Target, a SpoIIAA-like protein from Desulfuromusa: MKYDFDFSQRPDYILIKTGGFDVVEDFYNLLKDLFASPNWTQGTALIIDHRYLDLKVLTLKQIKMIFSILEFHADQLAETKCAFIIDLKGAALVNDLLNRMDQTSTIAVKFFTDPQSAKQWLSD

Starting minibinder: MDKETKRYVRMFLTERLLDADNEKEEKRAIKIKKDLTSGSLKKKVAKDYVDENSEYLKENYGALKGMVKKLKELLKKEN

A model of the two together, with the target as the first chain:
Amino acid sequence: MKYDFDFSQRPDYILIKTGGFDVVEDFYNLLKDLFASPNWTQGTALIIDHRYLDLKVLTLKQIKMIFSILEFHADQLAETKCAFIIDLKGAALVNDLLNRMDQTSTIAVKFFTDPQSAKQWLSD
Amino acid sequence: MDKETKRYVRMFLTERLLDADNEKEEKRAIKIKKDLTSGSLKKKVAKDYVDENSEYLKENYGALKGMVKKLKELLKKEN
């Protein structure tokens, strides 16, 4: 997986665009690089745009692993909203699944199909 | 429990909670995760839980195998 950070919208949010294959191990490296950046400030919202991945739909296993990696970094992600943008078919089912599966989460995560909806949620 | 160990325990508890097969295991994972968040979770309790559950998770989440191995190393230092 390739990823680029766009810091131009700070302090409102950081845009992360992803591409290529293999989401899970590379997502761990993505967060490690983000938190090491001098442009990272705790509390800044994230938009992670997965629409350009060669994988059209994330598997349930990949989503569970993404969530576990986010929880690994819960201290750095305190007060951060993490908005993922994925293709149209999966977002609503994924949100229902996440709401059911992790009632103890300290991290705000949602999946969207378009950037406008993601940005609106970050404003709430 | 130190900050590094807490991060790995939190990851493990999240994986186990999302993969719970029944209400009993779900409630147990929730309780332990709450104790971790509040700071009341003892390292021995965390180690016992990880030892009980690590083989199950290793088979289901191969990409996290290295992180589980590191977690076990971190928990062994006080036994």
């Amino acid at each position: 997986m390739k990823y680029d950070f766009d810091f131009s919208q700070r302090p409102d949010y950081i845009l992360i665009k992803t591409g290529g294959f293999d989401v899970v191990e590379d997502f761990y490296n993505l967060l490690k690089d983000l938190f090491a950046s001098p442009n990272w400030t705790q509390g800044t919202a994230l938009i992670i745009d997965h629409r350009y991945l060669d994988l059209k739909v994330l598997t349930l296993k990949q989503i569970k692993m993404i969530f576990s990696i986010l929880e690994f970094h819960a201290d750095q992600l305190a007060e951060t909203k993490c908005a993922f943008i994925i293709d149209l078919k999966g977002a609503a089912l994924v949100n229902d699944l996440l709401n059911r599966m992790d009632q103890t989460s300290t991290i705000a995560v949602k999946f969207f199909t378009d950037p406008q909806s993601a940005k609106q949620w970050l404003s709430d | 429990m130190d900050k590094e160990t807490k991060r790995y325990v939190r990851m493990f508890l999240t994986e186990r909670l999302l993969d719970a097969d029944n209400e009993k295991e779900e409630k147990r994972a929730i309780k332990i995760k709450k104790d971790l968040t509040s700071g009341s979770l003892k390292k021995k309790v965390a180690k016992d839980y990880v030892d009980e559950n690590s083989e199950y998770l290793k088979e289901n989440y191969g990409a996290l195998k290295g992180m589980v191995k590191k977690l076990k190393e971190l928990l062994k230092k006080e036994n």

All structures and binding effects here are inferred by computation, not observed.

## Design 1

Q: The binder's Tyr8 rests on target Phe72, and its Tyr61 on target Met65. Do serine in place of Tyr8 and phenylalanine in place of Tyr61 improve predicted affinity?

A: No, it drops, and no reliable pose emerges. Losing the ring at position 8 or the hydroxyl at 61 could be responsible. The starting design remains the baseline, the best so far.

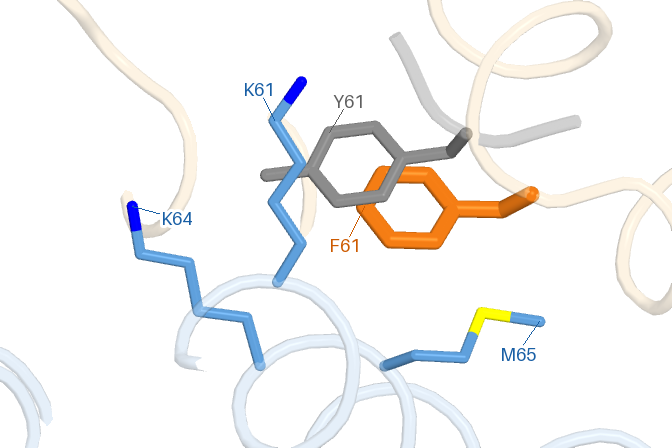
Phenylalanine in place of Tyr61 near target Lys61, Lys64 and Met65, with the old side chain gray, the new orange and the target blue. Throughout, dashed lines are the polar contacts of just the one model drawn; the discussion ignores those that don't recur across predictions.

## Design 2

Q: Binder Glu15, in helix 1, touches and hydrogen-bonds to target Ser68. Is tyrosine in its place likely to strengthen binding?

A: No, it probably weakens it. The pose becomes uncertain, perhaps because a bulky ring fits poorly against the target helix.

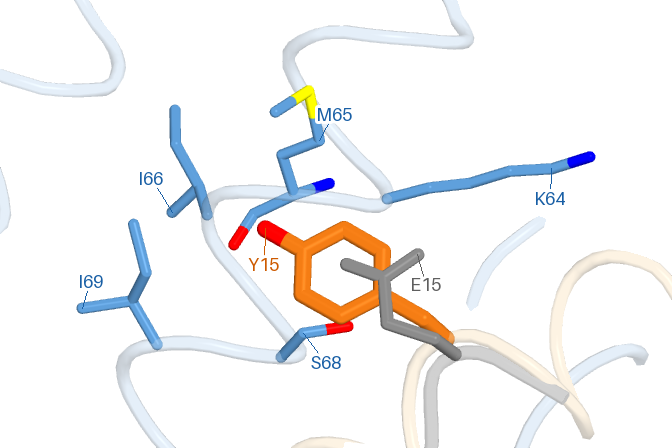
Tyrosine in place of Glu15, overlaid on the baseline pose near target Lys64, Met65 and Ser68.

## Design 3

Q: Binder Thr37, in helix 2, has no consistent target contact. Would asparagine in its place be expected to raise or lower binding?

A: Raise it, most likely. Asn37 hydrogen-bonds to the backbone of target Thr104, although binder Asn60 loses its backbone bond to target Lys61. The longer amide side chain plausibly reaches a loop that threonine cannot. This becomes the baseline.

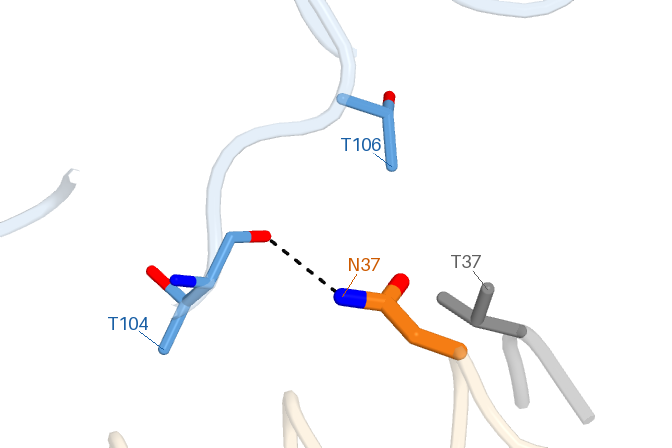
Asparagine in place of Thr37 near target Thr104 and Thr106.

## Design 4

Q: Binder Arg7 lies on target Phe72 and hydrogen-bonds to its backbone, His73 and Gln76. Binder Arg10 touches target Glu71 and Ala74. With tyrosine in place of both, would the design be predicted to beat the baseline?

A: Probably not; it would fall short. The binder docks differently, with Tyr7 against target Tyr28, Ile69 and Phe72. Tyr10 touches target Ser68 and Phe72 and bonds to Ser68's backbone. These contacts apparently fail to compensate for the arginines' polar interactions.

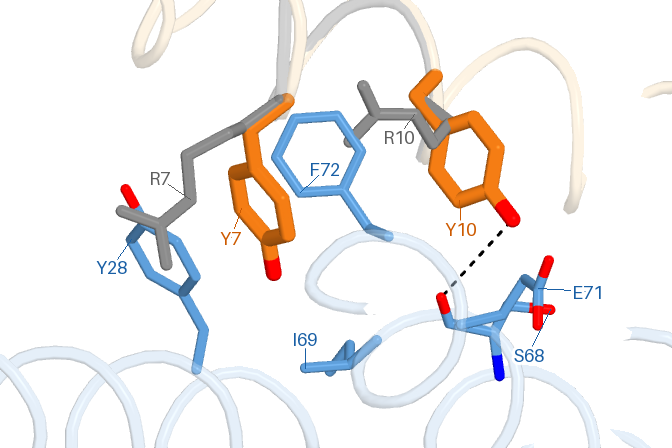
Tyrosines in place of Arg7 and Arg10 near target Tyr28, Ser68 and Phe72, with the old binder overlaid on the new pose.

## Design 5

Q: Binder Phe12, in helix 1, makes no lasting target contact. What does isoleucine in its place do to the complex's computed strength?

A: It weakens it greatly, leaving no dependable pose. Interface contacts do not explain this; the ring may support the binder's own fold.

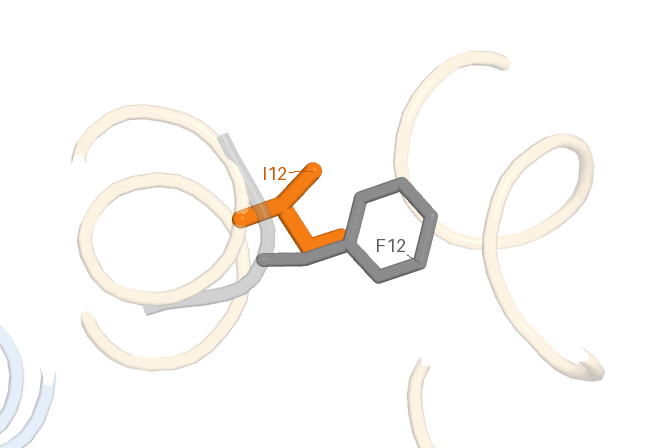
Isoleucine in place of Phe12, with no target residue near enough to draw.

## Design 6

Q: Binder Arg10 lies against target Glu71 and Ala74. Would tyrosine in its place, this time alone, be a step backward?

A: Yes, predicted binding worsens sharply, with no convincing pose. A flexible, positive side chain probably suits the acidic surroundings of target Glu71 and Asp75 better than a rigid ring.

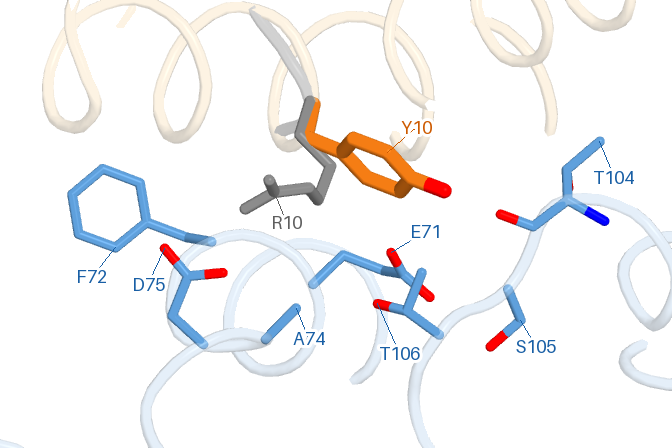
Tyrosine in place of Arg10, overlaid on the baseline pose near target Glu71, Ala74 and Asp75.

## Design 7

Q: Binder Lys3 grazes target Asp75, and binder Glu26 grazes target Arg100. Do arginine in place of Lys3 and aspartate in place of Glu26 improve modelled affinity?

A: No, it falls steeply, and the binder cannot be placed reliably. Both replacements preserve charge, and such faint contacts leave the loss unexplained.

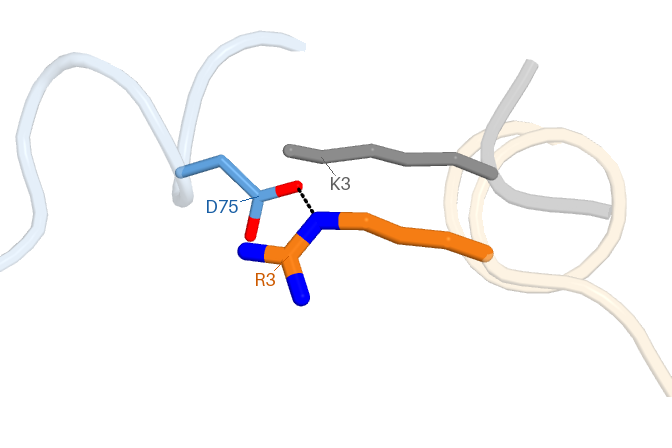
Arginine in place of Lys3 near target Asp75.

## Design 8

Q: Binder Asp19 forms a salt bridge with target Lys64, while binder Glu59 just brushes target Lys61. Are tyrosine in place of Asp19 and aspartate in place of Glu59 likely to strengthen binding?

A: No, they probably weaken it severely, and the docking is unclear. Neutral tyrosine cannot keep the salt bridge, a plausible cause, though neither replacement is tested alone.

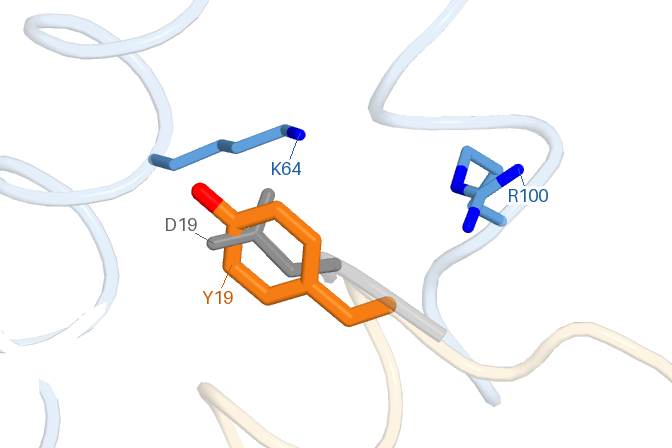
Tyrosine in place of Asp19 near target Lys64 and Arg100.

## Design 9

Q: Binder Arg7 covers target Phe72 and hydrogen-bonds to its backbone, His73 and Gln76. Would leucine in its place be expected to raise or lower binding?

A: Lower it, most likely by a wide margin. No trustworthy pose results. Leucine's side chain cannot hydrogen-bond, which suggests that this site wants some polarity.

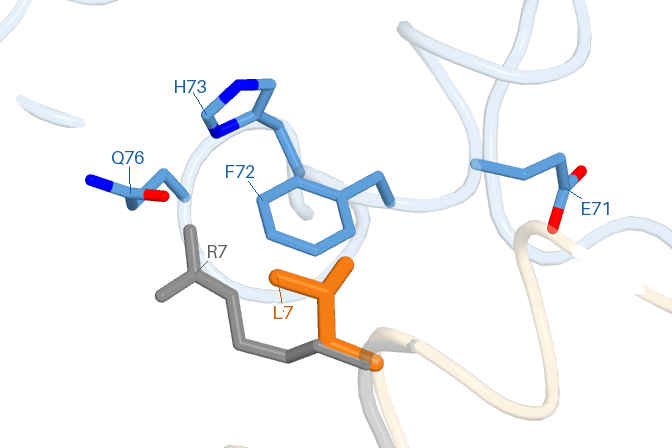
Leucine in place of Arg7, overlaid on the baseline pose near target Phe72, His73 and Gln76.

## Design 10

Q: Binder Tyr8 rests on target Phe72. Binder Lys33 touches target Thr104 and forms a salt bridge with Glu71. Would methionine in place of Tyr8 and arginine in place of Lys33 be predicted to beat the baseline?

A: Probably not; they would fall far short, without a settled pose. Losing the aromatic pairing may hurt, or arginine may be too large, but the effects cannot be separated.

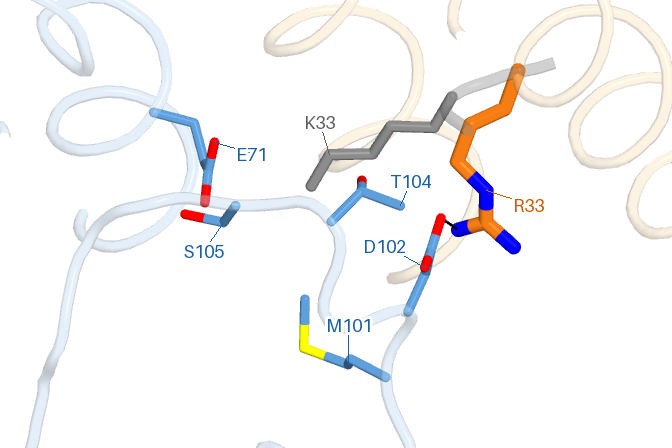
Arginine in place of Lys33 near target Glu71, Met101 and Thr104.

## Design 11

Q: Binder Arg10 contacts target Glu71 and Ala74, and binder Ala63, in helix 4, meets target Val24 and Glu25. What do glutamate in place of Arg10 and leucine in place of Ala63 do to the complex's computed strength?

A: They weaken it drastically, and no clear pose remains. Glutamate could be repelled by target Glu71, and leucine could overfill alanine's space.

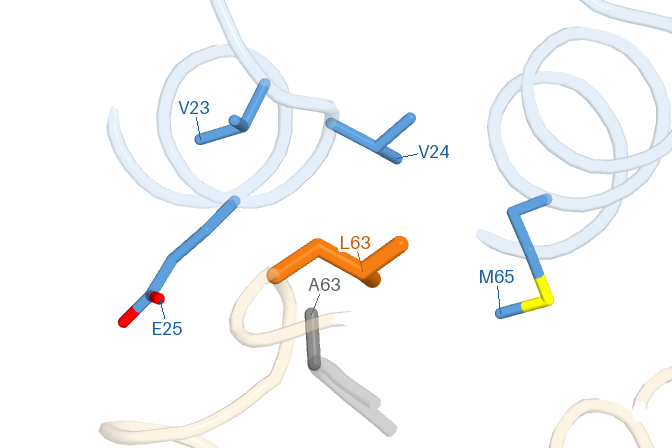
Leucine in place of Ala63 near target Val24, Glu25 and Met65.

## Design 12

Q: Binder Arg7 sits on target Phe72, bonding to its backbone, His73 and Gln76. Binder Leu64 leans on target Met65. Would glutamine in place of Arg7 and phenylalanine in place of Leu64 be a step backward?

A: No, they are a predicted step forward, and both enter the baseline. Gln7 still touches target Phe72, without arginine's hydrogen bonds, and Phe64 keeps the contact with target Met65. Aromatic rings often pair well with methionine, but neither replacement can be credited separately.

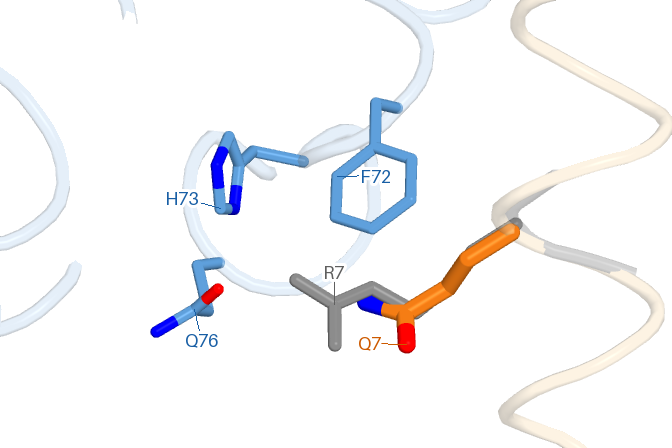
Glutamine in place of Arg7 near target Phe72, His73 and Gln76.

## Design 13

Q: Binder Glu15 hydrogen-bonds to target Ser68, while binder Lys33 pairs with target Glu71 and touches Thr104. Do proline in place of Glu15 and leucine in place of Lys33 improve predicted affinity?

A: Yes, it improves, and both are carried forward. Pro15 only skims target Ser68, and Leu33 rests on target Thr104 without the salt bridge.

Elsewhere, binder Gln7 gains a bond to target Phe72's backbone, and binder Thr14 reaches target Met101. Binder Leu18 switches its backbone bond from target Lys64 to Arg100, while binder Met67 leaves target Tyr28 and Phe72. Proline often bends helices and may help reseat helix 1, though leucine's share is unknown.

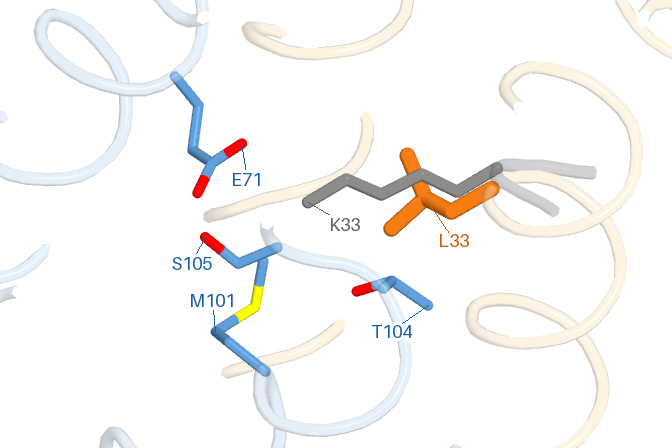
Leucine in place of Lys33 near target Glu71, Met101 and Thr104.

## Design 14

Q: Binder Arg10 touches target Glu71, and binder Pro15 skims target Ser68. Are leucine in place of Arg10 and tryptophan in place of Pro15 likely to strengthen binding?

A: No, they probably weaken it greatly, leaving the pose unresolved. Removing the positive charge or adding bulk at position 15 could be to blame; both echo earlier losses.

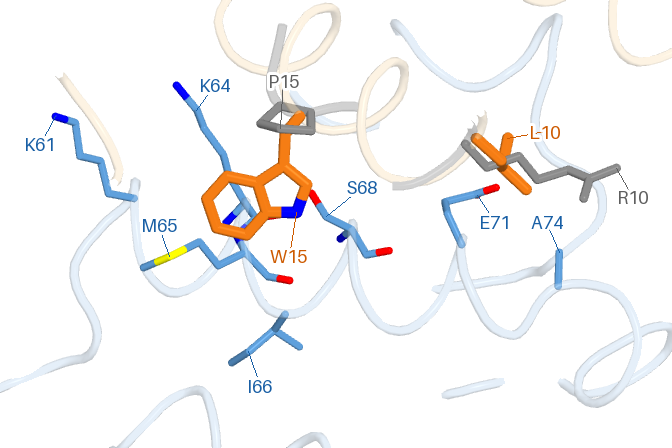
Leucine in place of Arg10 and tryptophan in place of Pro15, overlaid on the baseline pose near target Lys64, Ser68 and Glu71.

## Design 15

Q: Binder Gln7 touches target Phe72 and bonds to its backbone. Binder Tyr61, in a loop, lies against target Lys61 and Met65. Would methionine in place of Gln7 and tryptophan in place of Tyr61 be expected to raise or lower binding?

A: Lower it, most likely a great deal, with no credible pose. Methionine lacks glutamine's hydrogen-bonding amide, and tryptophan may crowd the target helix. Either could matter.

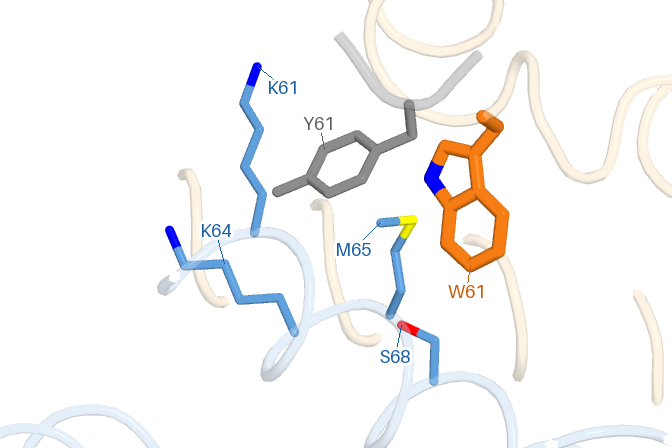
Tryptophan in place of Tyr61, overlaid on the baseline pose near target Lys61, Lys64 and Met65.

## Design 16

Q: Binder Glu26, in helix 2, rests against target Arg100. Would tryptophan in its place be predicted to beat the baseline?

A: Probably not; it would fall far short. The pose shifts as Trp26 meets target Lys64 and Met101 and hydrogen-bonds to Ser68. Binder Arg10 and Thr14 lose target Glu71, and Thr14 also loses Met101. The large ring seems to displace helix 1.

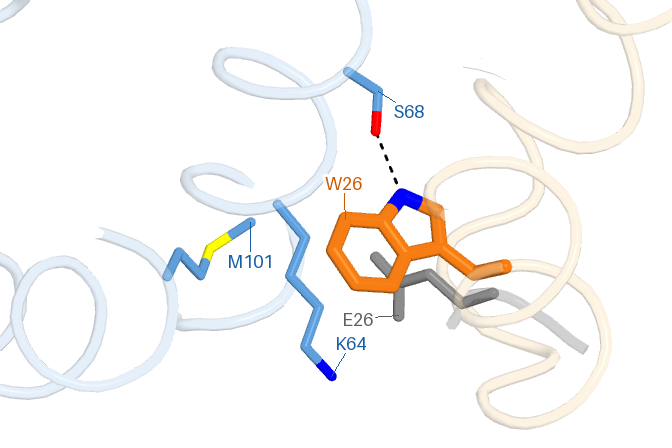
Tryptophan in place of Glu26 near target Lys64, Ser68 and Met101, with the old binder overlaid on the new pose.

## What this target wants

The best overall is design 13, carrying Gln7, Pro15, Leu33, Asn37 and Phe64. It is predicted to bind far better than the start, with a confidently modelled interface.

Final sequence: MDKETKQYVRMFLTPRLLDADNEKEEKRAIKILKDLNSGSLKKKVAKDYVDENSEYLKENYGAFKGMVKKLKELLKKEN

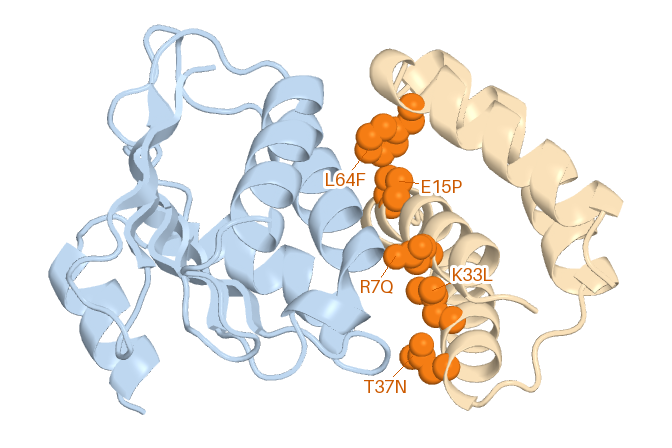
The final complex, with the target pale blue, the binder pale orange and the changed side chains as orange spheres.

The predictions favor a binder whose first helix covers the target's nonpolar surface: Tyr8 and Met11 on target Phe72, Thr14 on target Phe67 and Met101, and Leu18 on target Leu97, Leu98 and Met101. They also favor polar partners along this helix: glutamine at 7 for target Phe72's backbone, arginine at 10 beside target Glu71, and aspartate at 19 for target Lys64.

In helix 2, binder Glu26 meets target Arg100, nonpolar Ile30 and Leu33 rest on target Thr104, and Asn37 bonds to that residue's backbone. The binder's aromatic Tyr61 and Phe64 cover target Met65.

The predictions disfavor large rings at binder positions 10, 15 and 26, nonpolar side chains at 7, and isoleucine in place of Phe12. Losing binder Tyr8, Asp19 or Tyr61 also looks risky, although that evidence comes only from paired replacements.